# Reading a nanobody interface on a sigma-70 region 4 domain

The target was an RNA polymerase sigma factor 70 region 4 type 2 domain-containing protein from the Terrabacteria group, and the binder was a nanobody. All structures and binding changes described here were computed, and none was confirmed by measurement.

Target: MGSMDSLYAPPGHLTTAQVAQVLGTSPGAVRNLVYRGRLTRSGGTERRPWFAARDVAALDLDRRTRQSA

Starting design: EVQLVESGGGLVQAGDSLRLSCTASGRISSTSSRAWFRQAPGKEREFVSVIRESYGGTDYADSVRGRFSISADSAKNTVYLQMNSLKPEDTAVYYCAVNEISIDPFTGSVSLKTHWGQGTQVTVSS

Backbone model:
Amino acid sequence: MGSMDSLYAPPGHLTTAQVAQVLGTSPGAVRNLVYRGRLTRSGGTERRPWFAARDVAALDLDRRTRQSA
Amino acid sequence: EVQLVESGGGLVQAGDSLRLSCTASGRISSTSSRAWFRQAPGKEREFVSVIRESYGGTDYADSVRGRFSISADSAKNTVYLQMNSLKPEDTAVYYCAVNEISIDPFTGSVSLKTHWGQGTQVTVSS
Repeated sequence: MGSMDSLYAPPGHLTTAQVAQVLGTSPGAVRNLVYRGRLTRSGGTERRPWFAARDVAALDLDRRTRQSA
Repeated sequence: EVQLVESGGGLVQAGDSLRLSCTASGRISSTSSRAWFRQAPGKEREFVSVIRESYGGTDYADSVRGRFSISADSAKNTVYLQMNSLKPEDTAVYYCAVNEISIDPFTGSVSLKTHWGQGTQVTVSS
């Protein structure tokens, strides 16, 4: 806990785990969103992707009130 | 505290255009995203449009795609909704929304807060 060992993305970005926390889902579900093109990596590596917080916020808004068809 | 003020609504005829504006007072974080929603009388609030940063740029509900366009002017803290080819079915109170994500620097915990405007009425007569 006081360590500077960062498991976090750069400012303005989220890790897969943080995206899962925001969306109320699992890291596996986040990876599925990426696979389906609903969310796109904005940085990091394939093994440690980062996602723009603004894009995650937009995805949350996009998902919250869409009617199922 | 962020306050959102919508403007530009009014009464128009089918086929007309309107441009709605939403101006934020106070600071909007770079981790936020902006969207438009609408609510017709007796119906649930529904998604209209959102600005994305990375993939796709913008998105729209199917019912407005091709007719409505969302844009932003960051210098004015303002987001716009250009509504063309308006139909009576577009009659609603239009709300802008801001989603903000905050990150606790010690724990890495994230939180999300949604700010809503008070709405602007759009009425489209046939």

With residues numbered sequentially along each chain, the starting nanobody sat mainly against the target helix running from Ala53 to Arg64. CDR1 and CDR2 met the stretch from Ala53 to Asp62, framework phenylalanines covered Leu61, Asp62 and Thr65, and CDR3 reached across to the target's Leu14, Gln18, Gln21 and Val22. Each mutant was compared with the template, meaning the best design so far. Substitutions always refer to the binder.

## 1. I101L/I103E

In CDR3, Ile101 nestled among the target's Leu14, Val22, Ala53, Val56 and Ala57, while Ile103 touched Leu14. With I101L/I103E, predicted binding came out weaker than for the template, and no reliable pose emerged. Either the altered branching or a charge beside this nonpolar patch could have been responsible.

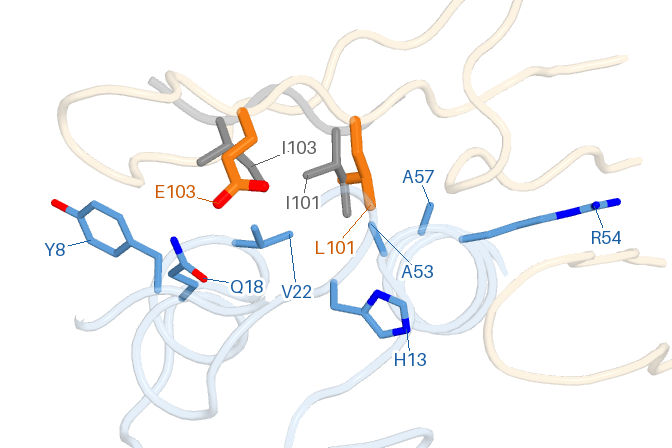
I101L/I103E is overlaid on the template's pose near target Gln18, Val22 and Ala53, with old side chains gray, new ones orange and target residues blue. Dashes in these pictures mark polar contacts in a single prediction; only those that persist from model to model count as bonds in the text.

## 2. G57R/N99L/I101V

CDR2's Gly57 had no lasting contact, CDR3's Asn99 hydrogen-bonded to target Asp60, Arg64 and the Ala57 backbone, and Ile101 filled its nonpolar patch. The binder bearing G57R/N99L/I101V was predicted to engage less tightly than the template. Its placement was uncertain, and no single substitution could be blamed.

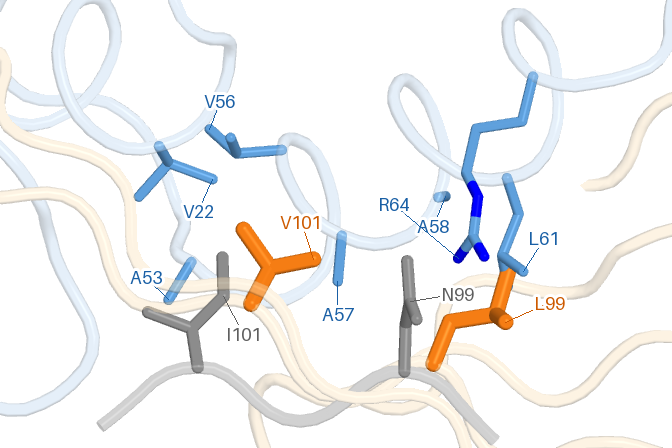
N99L and I101V are overlaid on the template's pose near target Val22, Ala57 and Leu61.

## 3. S54R/V110Q

CDR2's Ser54 hydrogen-bonded to target Asp55, and CDR3's Val110 lay against Gln18, Gln21 and Val22. Binding was evaluated for S54R/V110Q, which hurt it in the prediction and left no trustworthy pose. Two small, well-seated side chains had become long polar ones, and either may have fitted poorly.

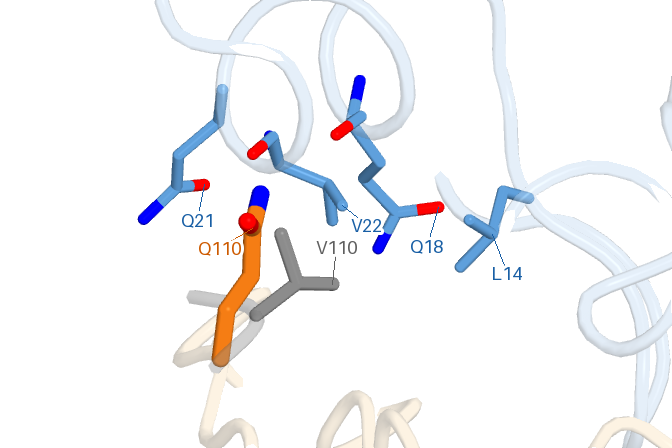
V110Q is overlaid on the template's pose near target Gln18, Gln21 and Val22.

## 4. S29E

Ser29 in CDR1 had no steady partner on the target. With S29E, computed binding came out weaker than for the template. The mutant could not be placed confidently, and the contacts offered no explanation.

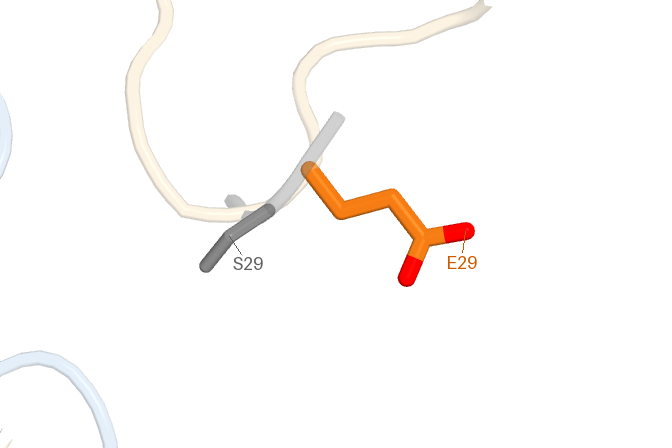
S29E is shown with no target residue close enough to draw.

## 5. N99L

Besides its hydrogen bonds, the binder's Asn99 rested on target Ala57 and Leu61. The binder bearing N99L alone was predicted to engage less tightly than the template, with no dependable pose. Leucine is similar in size but lacks the amide, which suggested that this site needed hydrogen bonding as well as packing.

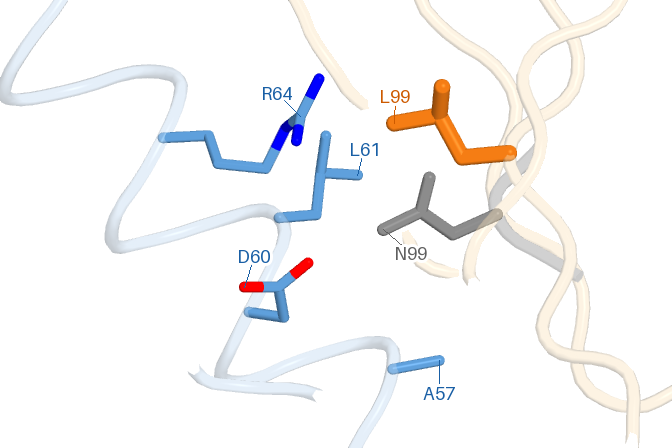
N99L is shown near target Ala57, Asp60, Leu61 and Arg64.

## 6. P105Y/L112K

In CDR3, Pro105 made no consistent contact, and Leu112 leaned on target Asp60. Binding was evaluated for P105Y/L112K, which helped greatly in the prediction, and this mutant became the template.

Tyr105 packed against target Pro11 and hydrogen-bonded to the Gly12 backbone. Lys112 formed a salt bridge with target Asp60 and a hydrogen bond to the Val22 backbone, despite the like charge of nearby Arg64. The binder's Val50 lost contact with target Leu61. Reaching a new loop and pairing an acidic residue probably outweighed these costs, though neither substitution was tested alone.

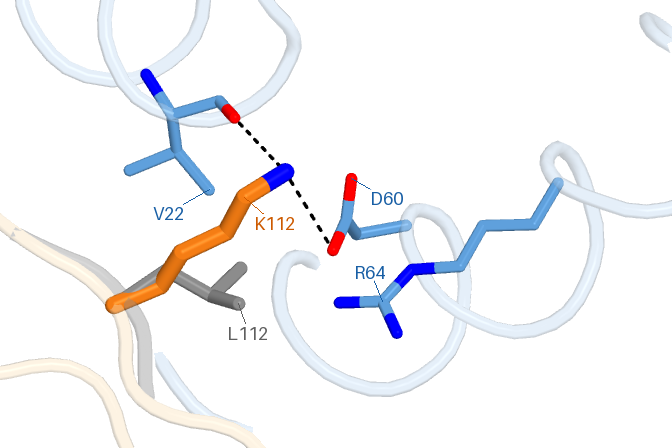
L112K is shown near target Val22, Asp60 and Arg64.

## 7. T31V/I101V

CDR1's Thr31 touched target Ala53, which also bordered the binder's Ile101. With T31V/I101V, predicted binding came out far weaker than for the template, and the pose was unresolved. Removing a hydroxyl and a methyl group around the same alanine may have loosened the fit.

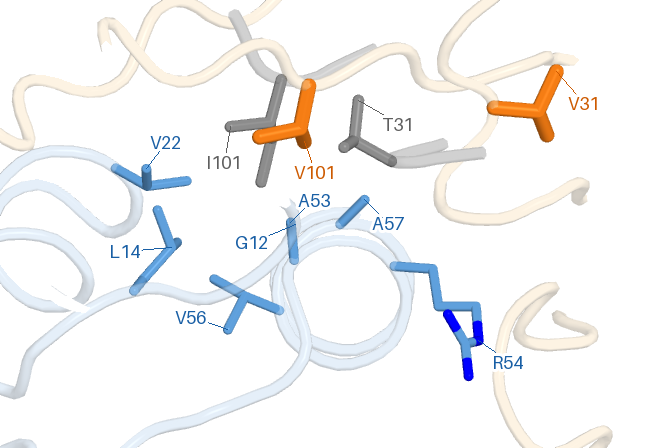
T31V/I101V is overlaid on the template's pose near target Val22, Ala53 and Arg54.

## 8. S32G/R52F/I101V

CDR1's Ser32 grazed target Arg54 and Ala57, CDR2's Arg52 brushed Asp55 and Ala58, and Ile101 held its usual patch. The binder bearing S32G/R52F/I101V was predicted to engage far less tightly than the template. Without a credible pose, the contacts could not apportion the loss.

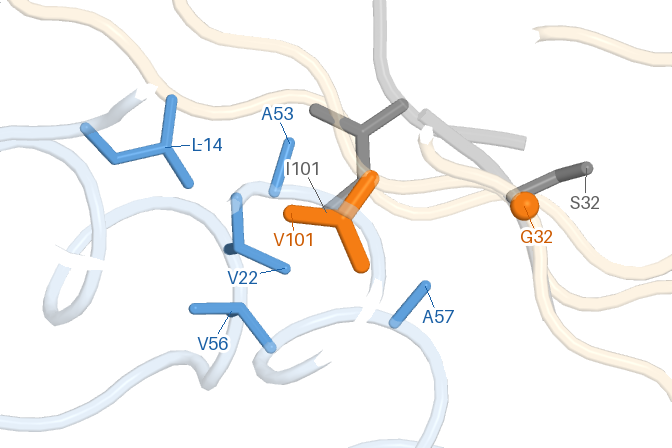
S32G and I101V are overlaid on the template's pose near target Val22, Ala53 and Ala57.

## 9. I101V

The binder's Ile101 spanned target Leu14, Val22, Ala53, Val56 and Ala57. Binding was evaluated for I101V alone, which hurt it in the prediction. Valine reached only Val22 and Ala57, so it apparently underfilled the pocket. This may have contributed to the losses in mutants 2, 7 and 8.

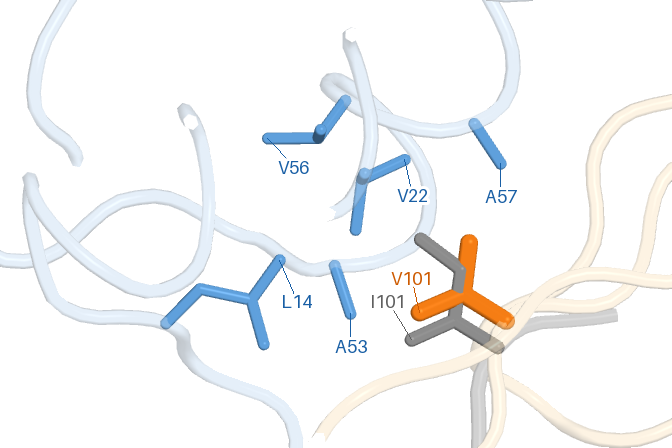
I101V is shown near target Leu14, Val22, Ala53, Val56 and Ala57.

## 10. I103L

The binder's Ile103 rested on target Leu14. With I103L, modelled binding came out weaker than for the template. Leucine only skimmed target His13 and Gln18, and the binder's Gly108 lost its backbone hydrogen bond to Gln18. Since these side chains are isomers, shape probably mattered here as well as hydrophobicity.

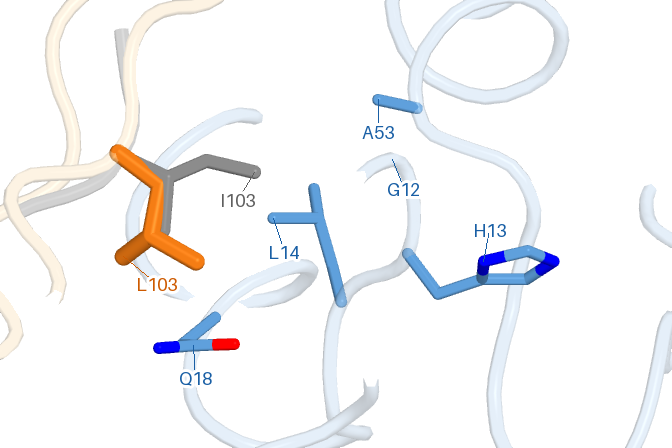
I103L is shown near target His13, Leu14 and Gln18.

## 11. S30N/R34M/G57R

CDR1's Ser30 lightly touched target Arg54, while the binder's Arg34 and Gly57 had no stable contacts. The binder bearing S30N/R34M/G57R was predicted to engage more tightly than the template and replaced it.

Asn30 made a backbone hydrogen bond to target Arg54, Met34 remained out of contact, and Arg57 grazed target Thr40. The binder's Arg52 gained a hydrogen bond to the target's Arg38 backbone. The new bonds may have helped, as may removing a positive charge that lay near target Arg54 in the starting design, but the contributions could not be separated.

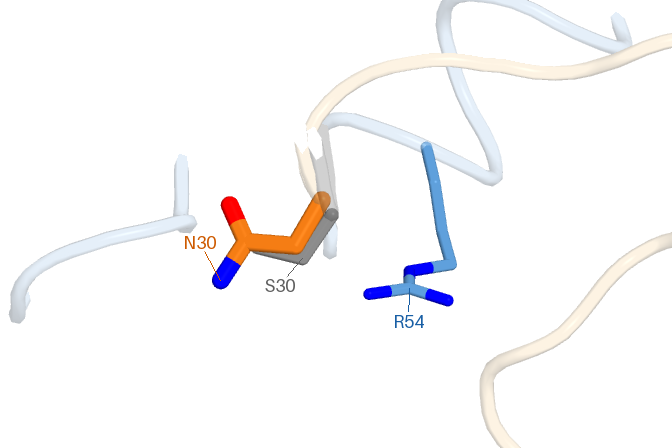
S30N is shown beside target Arg54.

## 12. S54Y

The binder's Ser54 hydrogen-bonded to target Asp55. Binding was evaluated for S54Y, which neither helped nor hurt in the prediction, so the template stayed. Tyrosine lay against target Ser42, Ala52 and Asp55 and bonded to the Ser42 backbone. These gains seemed to offset losing the Asp55 bond and the contact between binder Phe47 and target Thr65.

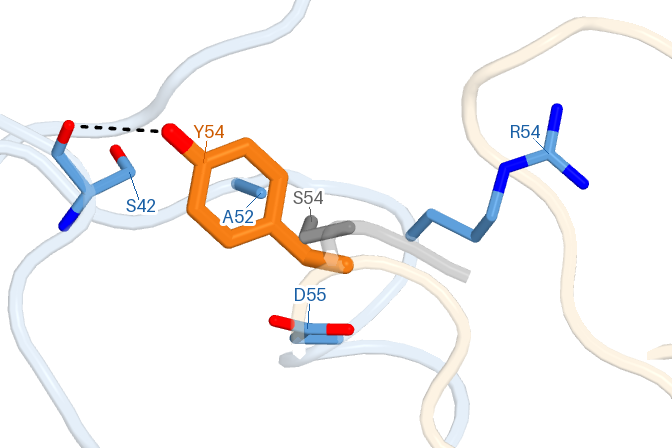
S54Y is shown near target Ser42, Ala52 and Asp55.

## 13. I101Y

In this template, Ile101 sat among target Val22, Ala53, Val56 and Ala57. With I101Y, predicted binding came out far weaker, and no convincing pose was found. A pocket that valine underfilled was probably too small for an aromatic ring.

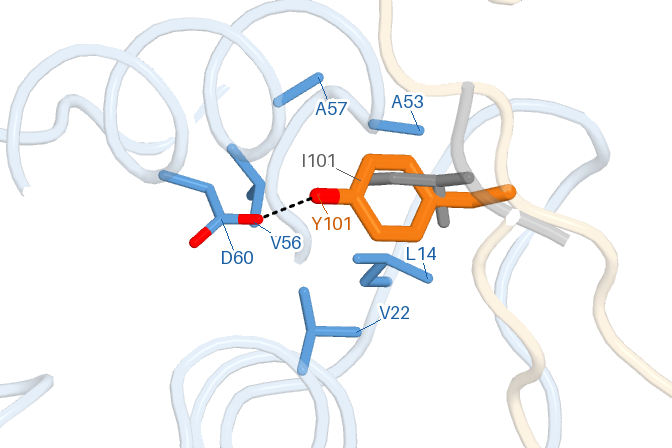
I101Y is shown near target Val22, Ala53, Val56 and Ala57.

## 14. S54T/I103Y

The binder's Ser54 bonded to target Asp55, and Ile103 packed against Gly12 and Leu14. The binder bearing S54T/I103Y was predicted to engage far less tightly than the template.

Thr54 merely brushed target Ala52 and Asp55, and Tyr103 grazed Ala9 and Gln18. Binder Ser32 gained a backbone bond to target Arg54, but Tyr105 lost its hold on Pro11 and Gly12. The ring at 103 may have displaced the CDR3 tip, although the threonine could also have contributed.

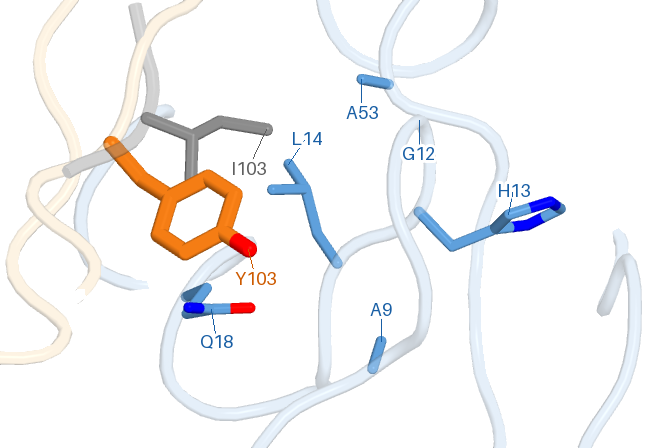
I103Y is shown near target Ala9, Gly12, Leu14 and Gln18.

## 15. T114I

CDR3's Thr114 touched and hydrogen-bonded to target Arg64. Binding was evaluated for T114I, which made about no predicted difference, and the template was kept. Isoleucine packed against target Leu61 and Arg64, and the binder's Ala35 also met Leu61. Nonpolar contact apparently compensated for the hydrogen bond.

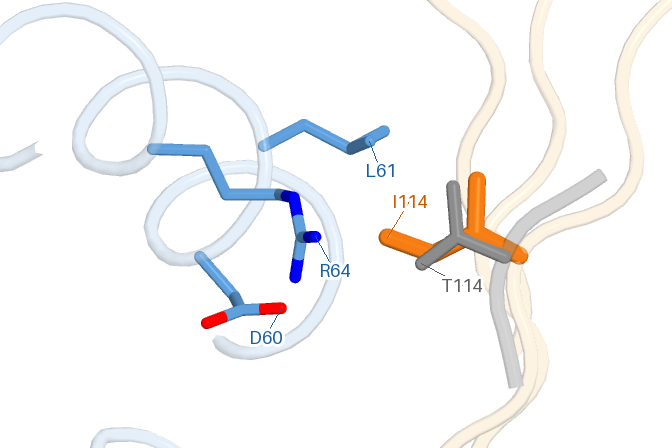
T114I is shown near target Asp60, Leu61 and Arg64.

## 16. N99S

Here the binder's Asn99 bonded to target Asp60 and the Ala57 backbone. With N99S, computed binding came out weaker than for the template. Serine still touched target Ala57 and Leu61, and binder Ala35 gained contact with Leu61, but the hydrogen bonds vanished. Together with N99L, this suggested a need for both polarity and reach.

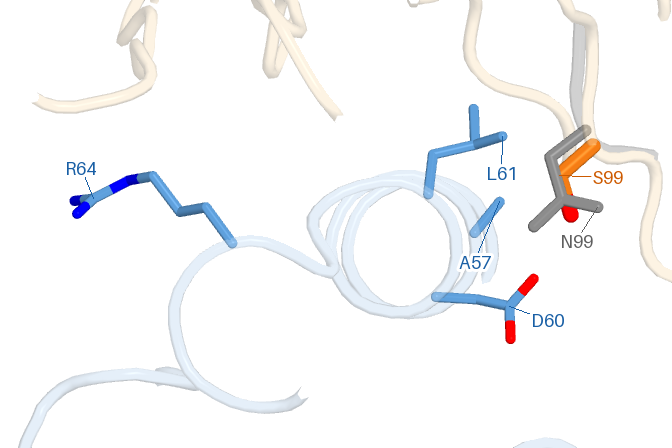
N99S is shown near target Ala57, Asp60 and Leu61.

## 17. R52F

The binder's Arg52 hydrogen-bonded to the target's Arg38 backbone. The binder bearing R52F was predicted to engage more tightly and became the template.

Phenylalanine settled against target Asp55, Ala58 and Leu59, while the binder's Arg57 took over the bond to Arg38. Binder Ala35 and Val50 gained contacts with target Leu61 and Asp62, respectively. The ring probably covered the helix better at little polar cost. R52F had also appeared in mutant 8, but with other substitutions and without Arg57.

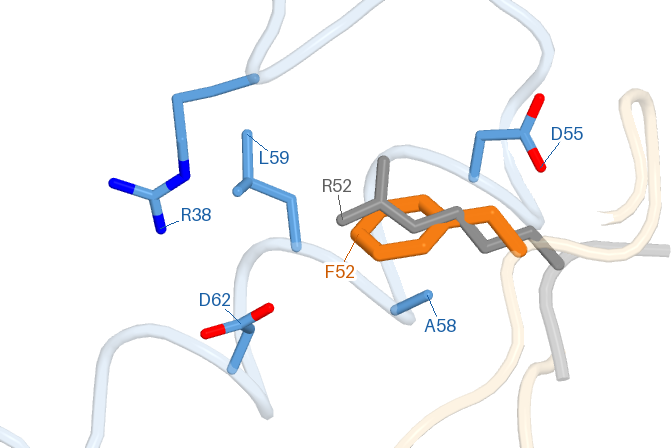
R52F is shown near target Arg38, Asp55, Ala58 and Leu59.

## 18. S32G

The binder's Ser32 made only glancing contact with target Arg54 and Ala57. Binding was evaluated for S32G, which hurt it in the prediction. Glycine formed a backbone hydrogen bond to target Arg54, but binder Phe37 lost contact with target Thr65. The contacts did not clearly explain the result, though glycine may have loosened CDR1.

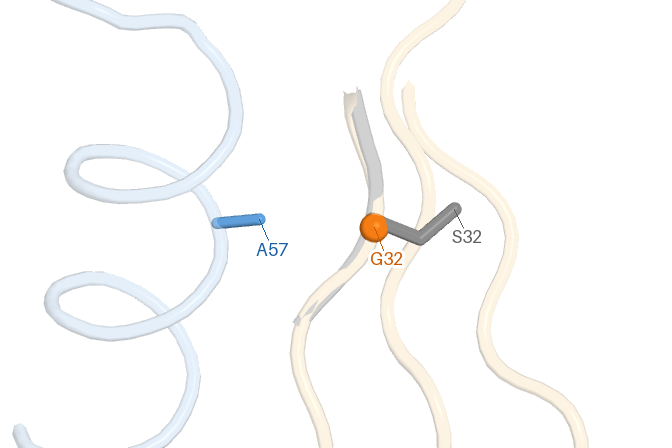
S32G is shown beside target Ala57.

## What this target wants from a binder

The best design was mutant 17, carrying S30N/R34M/R52F/G57R/P105Y/L112K. It had a confidently modelled interface and far stronger predicted binding than the start.

Final design: EVQLVESGGGLVQAGDSLRLSCTASGRISNTSSMAWFRQAPGKEREFVSVIFESYGRTDYADSVRGRFSISADSAKNTVYLQMNSLKPEDTAVYYCAVNEISIDYFTGSVSKKTHWGQGTQVTVSS

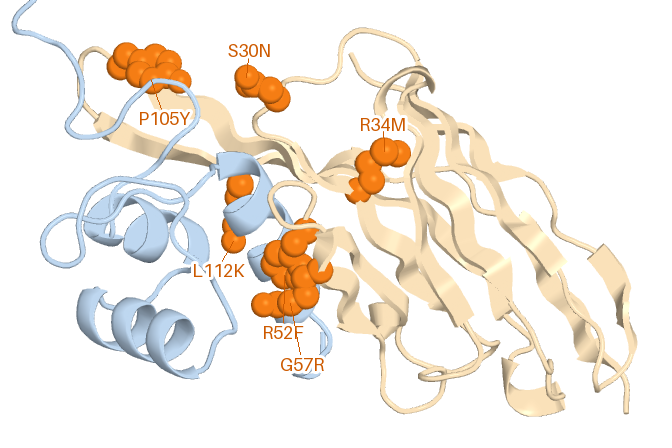
The final complex is shown with the target pale blue, the binder pale orange and the side chains that differ from the start as orange spheres.

The predictions favored a closely fitted CDR3: isoleucine at 101 between target Val22 and the Ala53–Ala57 stretch, isoleucine at 103 against Leu14, and asparagine at 99 bonding to Ala57, Asp60 and Arg64. As a pair, they favored tyrosine at 105 on target Pro11 and Gly12 and lysine at 112 beside Asp60.

In CDR2, they favored phenylalanine at 52 over target Ala58 and Leu59, with binder Arg57 bonding to target Arg38. That arginine was favored only as part of a group with Asn30 and Met34. Framework Phe37 and Phe47 covered target Leu61 and Thr65 but were never varied. Binder positions 54 and 114 tolerated tyrosine and isoleucine, respectively, without gain.

The predictions argued against shrinking or enlarging Ile101, reshaping Ile103 and removing the amide of Asn99. They also disfavored S29E and S32G, so even positions with little target contact were not necessarily free to change.